The surface that this antibody Fv covered on its target, a response regulator from Chloroflexota, ran from one helix, across a loop and neighbouring strands, to a second helix. It had a largely hydrophobic middle with charged side chains at either side.

Target sequence: MADAIMIVDDDRDFRTTLHEISQDEGWGVVSTEDGYQAIQLASMSPFDLVFMDIRMPGIDGVETFLKIKETLPECMVVMMTGHADQSLIKKALREGAITCLRKPVSIEQVLEIASKALPQR

Starting heavy chain (HC) and light chain (LC) variable domains: VH: EVQLQQSGPELVRPGASMKISCKASGYDFPFFFMNWVKQSHGKNLEWIGLIHVNNSLKSYNQKFKGKATLTVDKSSSTAYMELLSLTSEDSAVYYCARFHQFSDDDDSDDYWGQGTTLTVSS VL: QAVVTQESALTTSPGETVTLTCRSSTGTVTDGNDVNWVQEKPDHLFTGLIGGTSERLPGVPARFSGSLIGDKAALTITGAQTEDEAIYFCALMPLLDTVFGGGTKLTVL

Backbone model:
């Protein structure tokens, strides 16, 4: 039983740490740096929870979320944002993102959301 | 205009269970958390928990785990809180509320239901 | 687990500036979206005043402001009016959680 989490963020240390903790919790984690690749991954495998950088080169996190929702309408998305992204934050929330976390995102924040978002039996 | 309409007051016997409804209207359902709050003795507020209307993500105050169960019916825009194994200590006014969740400039606001009075008597 | 502490009661006069505080047992109150302020008037009438620690909600008079002062959150009423007599709650809002303070009864004489 492995719940599927996708991380869309280019911070290698964050991804490495999350993979280690996710193994201890029994979660499956896939990560990518790229919104287009995130869309492709979502079309190939189900994911229950996505942590998404709101601002990325090429395609922003909100547009990426909208595309993922077309194939995974039940997927829960949490945005990760820097400063001054108010219009993207509003759009993300109106489109159904659970919440937005201000970067730097701590591992404790990820664990808190995942423990409540993923099935526990 | 945003409105949270709660079910009416209840008088129940100890040991029973009861469910309070909260019907939401006037905003783009279902992309916000619904919160539930207990007010004891007309004064103290205690947060019971929250539920995300669209995906049913839940978080409870530890004090109310096992006492309260939160659900939503997306098709009727209605949130529910069920209280179990009632005692006189559960007599209170209960509110649903949508709190301000994020800093922004639009017309997002706090919205509170009118409250549901629960009296548990022997 | 956090306990949120407010003054139990404060008295002020019309035209005066009064500051209500909100302190957490777990340490310093942080900035961002961590603190909301709500006014309760008779018959369970709740009105949100401040969200995100300092953002005045729609329709709230300009005399209300929210801030951080030292290790506490604060609600300041600049030029208090008699209709400001009410109970004021702060709520600390950590991730997927909310903790209310005990409320401050403000009397305006």
């Amino acid at each position: 039983m492995a719940d599927a989490i996708m991380i869309v963020d280019d911070d290698r240390d964050f991804r490495t740490t999350l993979h280690e903790i996710s193994q201890d919790e029994g979660w499956g984690v896939v990560s990518t740096e790229d919104g287009y690749q995130a869309i492709q991954l979502a079309s190939m495998s189900p994911f229950d929870l996505v942590f998404m950088d709101i601002r990325m080169p090429g395609i922003d996190g909100v547009e990426t979320f909208l595309k993922i929702k077309e194939t995974l309408p039940e997927c829960m998305v949490v945005m990760m944002t820097g400063h001054a992204d108010q219009s993207l934050i509003k759009k993300a929330l109106r489109e159904g993102a659970i919440t937005c976390l201000r970067k730097p995102v701590s591992i404790e924040q990820v664990l808190e959301i995942a423990s409540k978002a993923l099935p526990q039996r | 205009e945003v409105q949270l309409q709660q079910s009416g007051p209840e008088l129940v016997r100890p040991g029973a269970s009861m469910k309070i409804s909260c019907k939401a209207s006037g905003y783009d359902f279902p992309f916000f958390f619904m919160n539930w709050v207990k007010q004891s003795h007309g004064k103290n507020l205690e947060w019971i928990g929250l539920i995300h209307v669209n995906n049913s993500l839940k978080s409870y105050n530890q004090k109310f785990k096992g006492k309260a169960t939160l659900t939503v019916d997306k098709s009727s825009s209605t949130a529910y809180m069920e209280l179990l194994s009632l005692t006189s200590e559960d007599s209170a006014v209960y509110y649903c509320a949508r709190f301000h969740q994020f800093s922004d400039d639009d017309d997002s606001d706090d919205y509170w239901g009118q409250g549901t009075t629960l009296t548990v008597s022997s | 687990q956090a306990v949120v502490t407010q003054e139990s009661a404060l008295t002020t006069s019309p035209g005066e500036t009064v500051t209500l505080t909100c302190r957490s047992s777990t340490g310093t109150v942080t900035d961002g979206n961590d603190v909301n302020w709500v006014q309760e008037k008779p018959d369970h009438l709740f009105t949100g005043l401040i969200g995100g620690t300092s953002e005045r909600l729609p329709g709230v008079p300009a005399r209300f402001s929210g801030s951080l002062i030292g290790d506490k959150a604060a609600l300041t009423i600049t030029g208090a009016q008699t209709e400001d007599e009410a109970i004021y709650f702060c709520a600390l809002m950590p991730l997927l959680d909310t903790v209310f303070g005990g409320g401050t009864k403000l009397t305006v004489l």

Residues are numbered sequentially along each chain, not by an antibody scheme, and binder residues are marked HC or LC. However plausible they seem, all the structures and binding effects here were computed, not measured. Each step edited the incumbent, the best design up to that point, and was compared with it.

## Step 1: HC 58 and 104

The first variant had threonine in place of HC Lys58 and lysine in place of HC Asp104. The old residues only grazed the target, at Lys116 and Gln86 respectively. Predicted affinity increased relative to the starting design, and the variant became the incumbent.

HC Thr58 still grazed Lys116 and HC Lys104 made no steady contact, but HC Asp107 gained a salt bridge with the target's Arg94. The benefit may have been indirect, through a shift in the acidic CDR-H3 loop or less positive charge near Lys116. Neither edit could be credited alone.

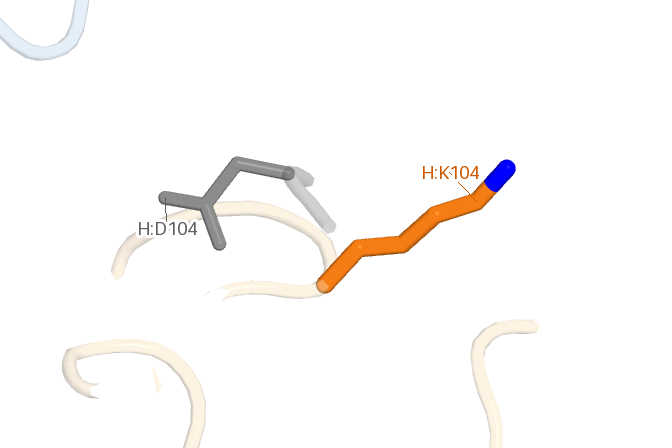
Lysine in place of HC Asp104, overlaid with no target residue near enough to draw; in the close-ups, old side chains are gray, new ones orange and target residues blue. Here and below, any dashes link polar atoms that lie close in one sampled model; only those that persist from model to model count as bonds in the text.

## Step 2: HC 52, 102 and 107

This step put serine in place of HC His52, methionine in place of HC Phe102 and glutamate in place of HC Asp107. The histidine had rested on the target's Ile98, the phenylalanine on Ile89 and Leu93, and the aspartate had paired with Arg94. The affinity predicted for these edits trailed the incumbent's by far.

The variant could not be placed reliably on the target, so its contacts were unknown. Losing both rings probably weakened the hydrophobic packing, and glutamate, though still acidic, may have had the wrong reach.

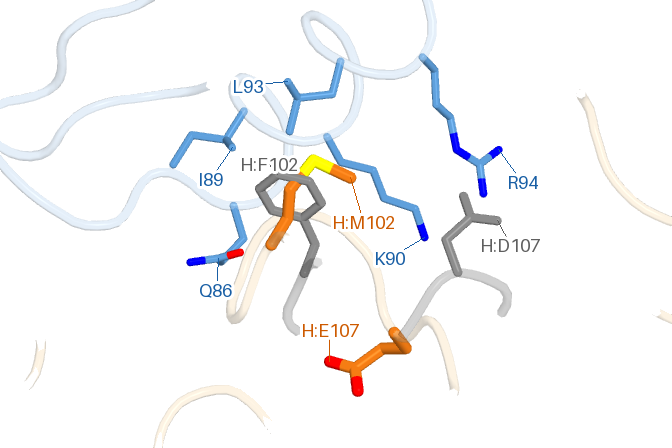
Overlay of methionine in place of HC Phe102 and glutamate in place of HC Asp107, near target Ile89, Leu93 and Arg94.

## Step 3: HC 31 and 105, LC 95

Glycine went in place of HC Phe31, asparagine in place of HC Asp105 and isoleucine in place of LC Leu95. HC Phe31 had covered the target's Arg94, Glu95 and Gly96, and HC Asp105 had formed a salt bridge with Lys90. LC Leu95 had nestled among Leu101, Gln109, Glu112 and Ile113. So edited, the binder was predicted to bind much less readily.

No dependable complex emerged. The edits removed a ring, neutralised a charge and moved a branch point, and any of these might have done the damage.

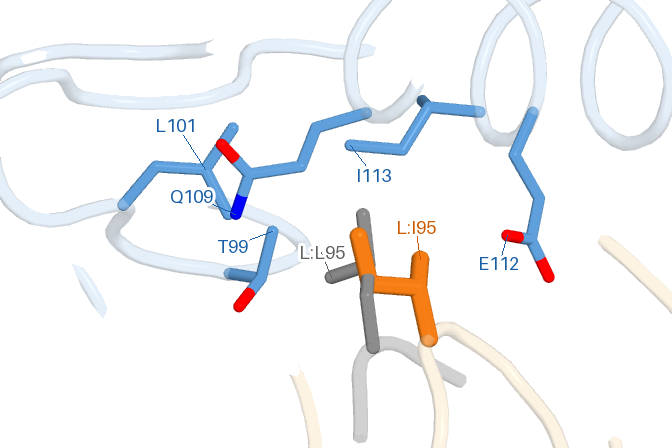
Isoleucine in place of LC Leu95, with target Leu101, Gln109, Glu112 and Ile113.

## Step 4: HC 57, 102 and 106

The edits were lysine in place of HC Leu57, valine in place of HC Phe102 and glutamine in place of HC Asp106. The leucine had lain against the target's Met76, Lys116 and Ala117, and the phenylalanine against Ile89 and Leu93. The aspartate had no lasting partner. Following these edits, predicted binding was sharply reduced.

The binder's position was uncertain. A lysine would have brought positive charge to a nonpolar patch beside Lys116, and valine may have been too short to stand in for the ring.

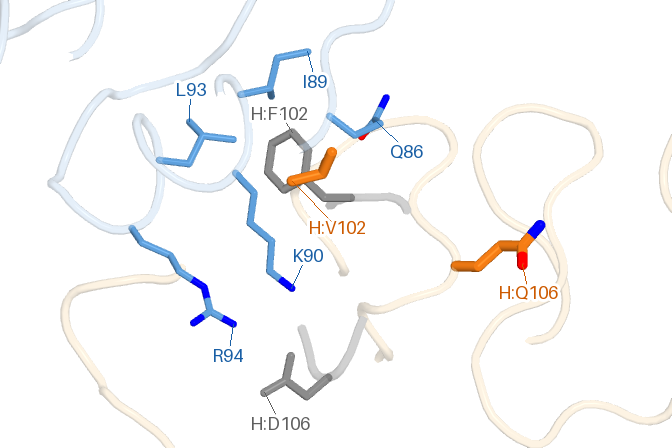
Overlay of valine in place of HC Phe102 and glutamine in place of HC Asp106, near target Ile89, Lys90 and Leu93.

## Step 5: HC 31 and 57

Glycine in place of HC Phe31 returned, now with glutamine in place of HC Leu57. The ring had spanned the target's Arg94 to Gly96, while the leucine had touched Met76, Lys116 and Ala117. Upon these edits, the complex was expected to form far less readily.

There was no trustworthy structure to inspect. Both edits gave up hydrophobic surface, a likely cause, although glycine could also have loosened CDR-H1.

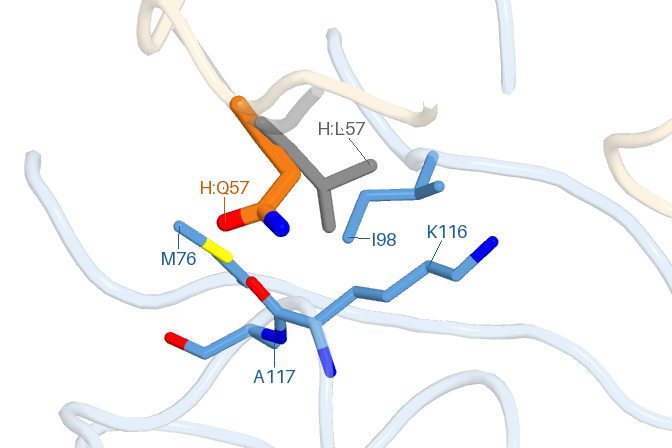
Overlay of glutamine in place of HC Leu57, with target Met76, Ile98, Lys116 and Ala117.

## Step 6: HC 57 and 102, LC 95

This variant carried threonine in place of HC Leu57, valine in place of HC Phe102 and alanine in place of LC Leu95. The old side chains had met the target around Met76, Leu93 and Ile113 respectively. The predicted outcome was a large loss of affinity.

The binding mode was unresolved. Every replacement was smaller than the original, which plausibly left gaps across the interface.

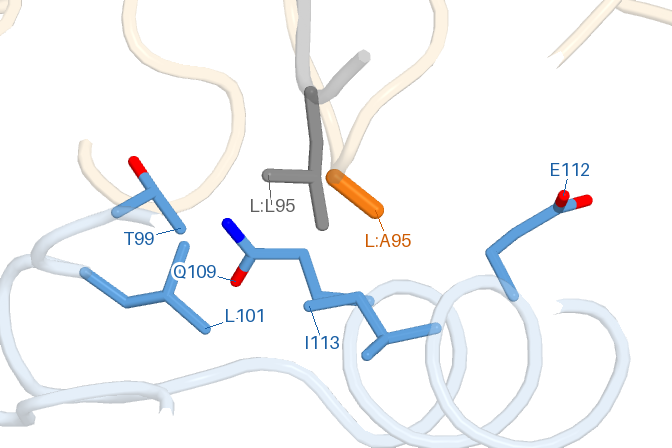
Alanine in place of LC Leu95, with target Leu101, Gln109, Glu112 and Ile113.

## Step 7: HC 52 and 57

Within CDR-H2, valine went in place of HC His52 and tryptophan in place of HC Leu57. The former had leaned on the target's Ile98, the latter on Met76, Lys116 and Ala117. The variant's predicted affinity fell far below the incumbent's.

No convincing arrangement was found. Both newcomers were hydrophobic, so shape may have mattered: tryptophan could have crowded the site, and valine lacked histidine's flat face.

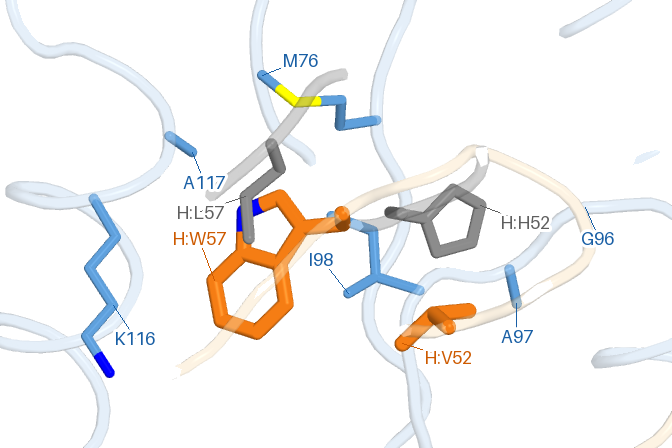
Tryptophan in place of HC Leu57 and valine in place of HC His52, near target Met76, Ile98 and Ala117.

## Step 8: HC 55

The sole edit was serine in place of HC Asn55, which had touched the target's Met76. The predicted affinity it conferred exceeded the incumbent's, and the edit was carried forward.

Serine kept the Met76 contact, and HC Phe102 now also reached the target's Lys90. The smaller side chain may have let the binder settle more snugly, though the contacts did not establish this.

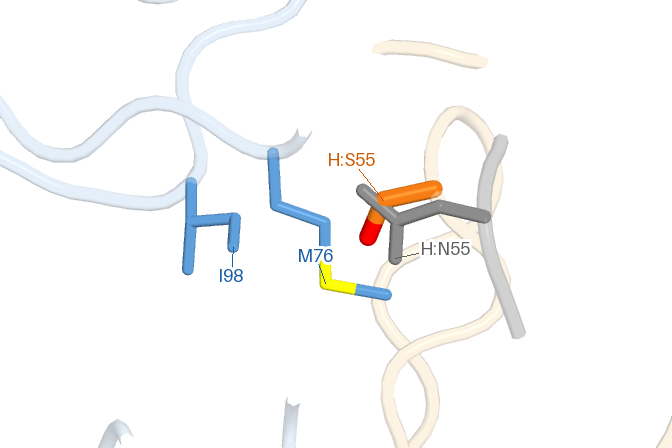
Serine in place of HC Asn55, with target Met76 and Ile98.

## Step 9: HC 31 and 54

Next came glutamate in place of HC Phe31 and glutamine in place of HC Asn54. The phenylalanine had covered the target's Arg94, Glu95 and Gly96, whereas the asparagine just brushed Gly96. This binder was predicted to engage the target less readily.

HC Gln54 made fuller contact with Gly96, but HC Glu31 touched only Arg94 and formed no salt bridge. HC Phe102 also lost Lys90 and Leu93. As with the glycine variants, a broad ring seemed hard to replace at HC 31, although it was never changed alone.

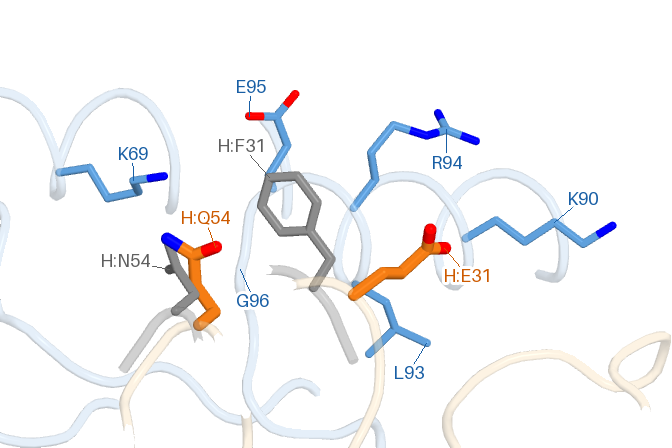
Glutamate in place of HC Phe31 and glutamine in place of HC Asn54, with target Arg94, Glu95 and Gly96.

## Step 10: HC 54 and 59

Phenylalanine went in place of HC Asn54 and threonine in place of HC Ser59. The asparagine had skimmed the target's Gly96, and the serine had sat against Lys116. After these edits, modelled binding was greatly reduced.

The variant took up no reliable position. A rigid ring beside the target's loop, or an extra methyl group beside Lys116, may have been too much to accommodate.

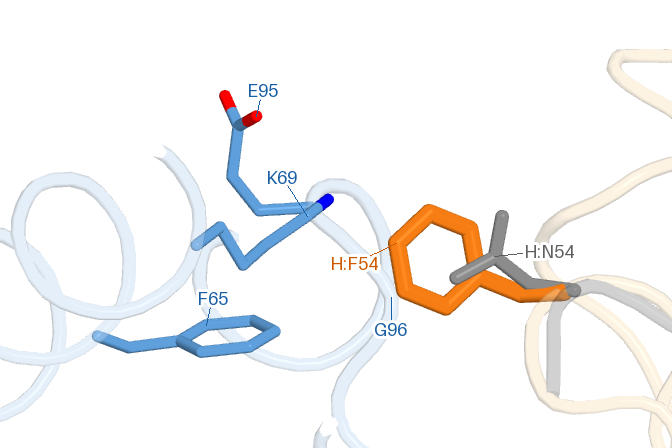
Overlay of phenylalanine in place of HC Asn54, with target Phe65, Lys69, Glu95 and Gly96.

## Step 11: HC 29

This step tried serine in place of HC Phe29, a CDR-H1 residue with no consistent target contact. The complex was predicted to form about as readily as before, and the incumbent stayed.

The serine touched the target's Arg94 and hydrogen-bonded to its backbone, while HC Asn54 gained a hydrogen bond to the backbone of Gly96. However, the target's Lys90 lost both its contact with HC Phe102 and its salt bridge with HC Asp105. Gains and losses apparently cancelled.

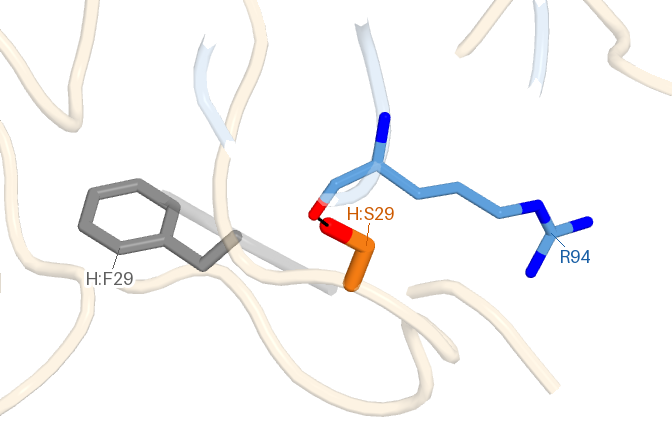
Overlay of serine in place of HC Phe29, with target Arg94.

## Step 12: HC 33, 55 and 57

The edits were arginine in place of HC Phe33, threonine in place of HC Ser55 and isoleucine in place of HC Leu57. The ring had rested on the target's Ile98. The other two had shared Met76, with the leucine extending to Lys116 and Ala117. The prediction was a steep loss of affinity.

The complex could not be modelled with confidence. Burying arginine's charge against Ile98 would probably have been costly, and the other replacements, both branched close to the backbone, may have fitted poorly.

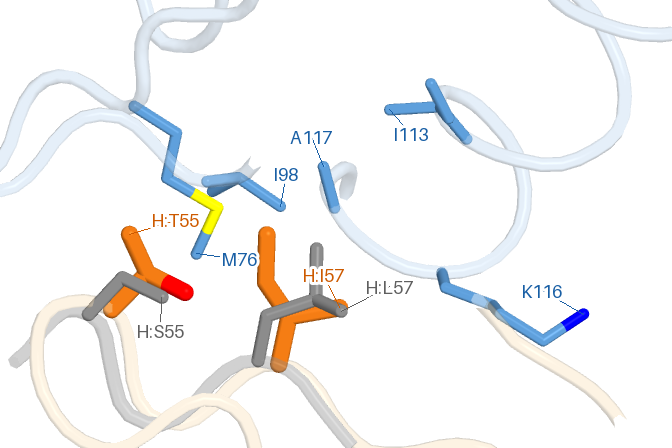
Overlay of isoleucine in place of HC Leu57 and threonine in place of HC Ser55, near target Met76, Ile98 and Lys116.

## Step 13: HC 33, 104 and 106

This variant had tyrosine in place of HC Phe33, phenylalanine in place of HC Lys104 and glutamate in place of HC Asp106. Only HC Phe33 had held a steady contact, with the target's Ile98. Predicted affinity rose relative to the incumbent, and all three edits were kept.

HC Tyr33 hydrogen-bonded to the backbone of Ile98. HC Phe104 lay along the target's helix, against Gln86, Ile89, Lys90 and Leu93. HC Glu106 formed a salt bridge with Lys90, which lost its links to HC Asp105 and HC Phe102. Meanwhile, HC Phe32 reached Arg94 and HC Leu57 reached Ile98. An added hydroxyl, a new ring and a longer acid each plausibly helped, but their shares could not be separated.

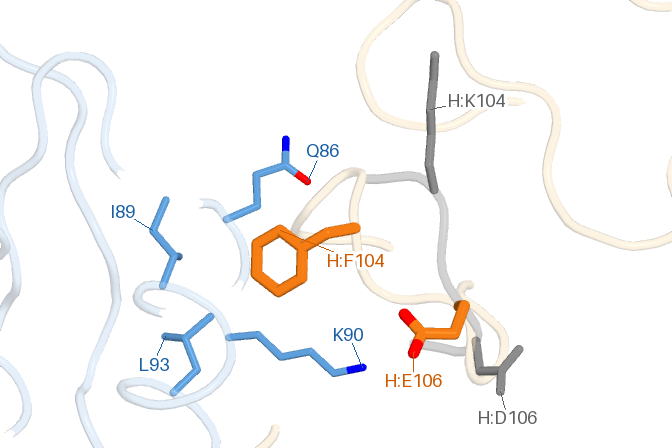
Overlay of phenylalanine in place of HC Lys104 and glutamate in place of HC Asp106, with target Gln86, Ile89, Lys90 and Leu93.

## Step 14: HC 57

Here the only edit was phenylalanine in place of HC Leu57, which had fitted among the target's Met76, Ile98, Lys116 and Ala117. The resulting affinity was predicted to trail the incumbent's.

The ring touched the same residues, but contacts shifted elsewhere. HC His52 moved from Ile98 to Gly96, HC Phe31 lost Gly96 and HC Phe32 lost Arg94. LC Leu96 gained Ile98, and HC Asp105 regained its salt bridge with Lys90. The extra bulk probably nudged the binder into a poorer fit.

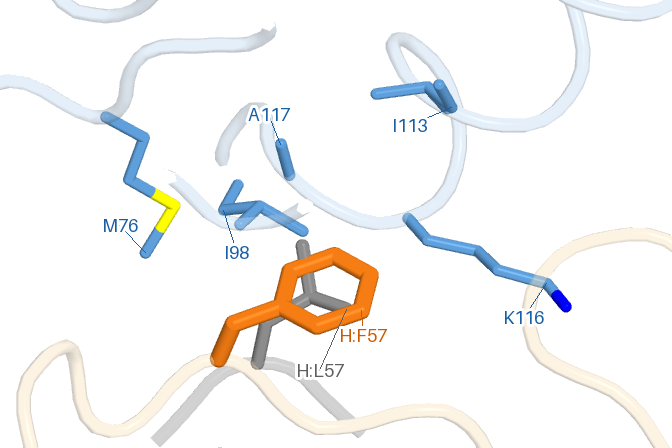
Phenylalanine in place of HC Leu57, with target Met76, Ile98, Lys116 and Ala117.

## What the predictions favored

The best design came from step 13, with a confidently modelled interface and predicted binding far better than at the start. Its changes were HC Tyr33, Ser55, Thr58, Phe104 and Glu106.

Final sequences: VH: EVQLQQSGPELVRPGASMKISCKASGYDFPFFYMNWVKQSHGKNLEWIGLIHVNSSLTSYNQKFKGKATLTVDKSSSTAYMELLSLTSEDSAVYYCARFHQFSFDEDSDDYWGQGTTLTVSS VL: QAVVTQESALTTSPGETVTLTCRSSTGTVTDGNDVNWVQEKPDHLFTGLIGGTSERLPGVPARFSGSLIGDKAALTITGAQTEDEAIYFCALMPLLDTVFGGGTKLTVL

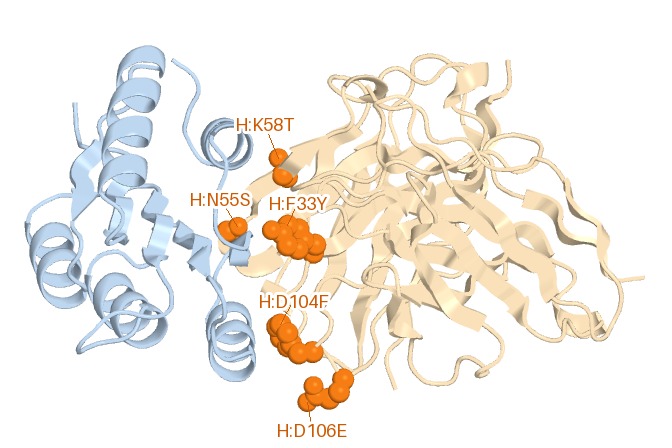
The whole final complex, with the target pale blue, the binder pale orange and the side chains that differ from the start as orange spheres.

The predictions favored aromatic cover for the target's first helix and adjoining loop: HC Phe102 and Phe104 at Leu93, HC Phe31 over Arg94 to Gly96, and HC His52 and Tyr33 at Ile98, with the tyrosine bonding to its backbone. Acidic CDR-H3 residues suited the basic edge, where HC Glu106 paired with Lys90, and HC Asp105 and Asp107 with Arg94.

Toward the other helix, moderate size was preferred: serine at HC 55 and leucine at HC 57 against Met76, HC Ser59 hydrogen-bonded to Lys116, and LC Leu95 and Leu96 against Ile113. Every variant that replaced HC Leu57 fared worse, although only phenylalanine was tested alone. The combined edits argued, less directly, against removing the interface rings, placing charge on the hydrophobic middle or crowding CDR-H2.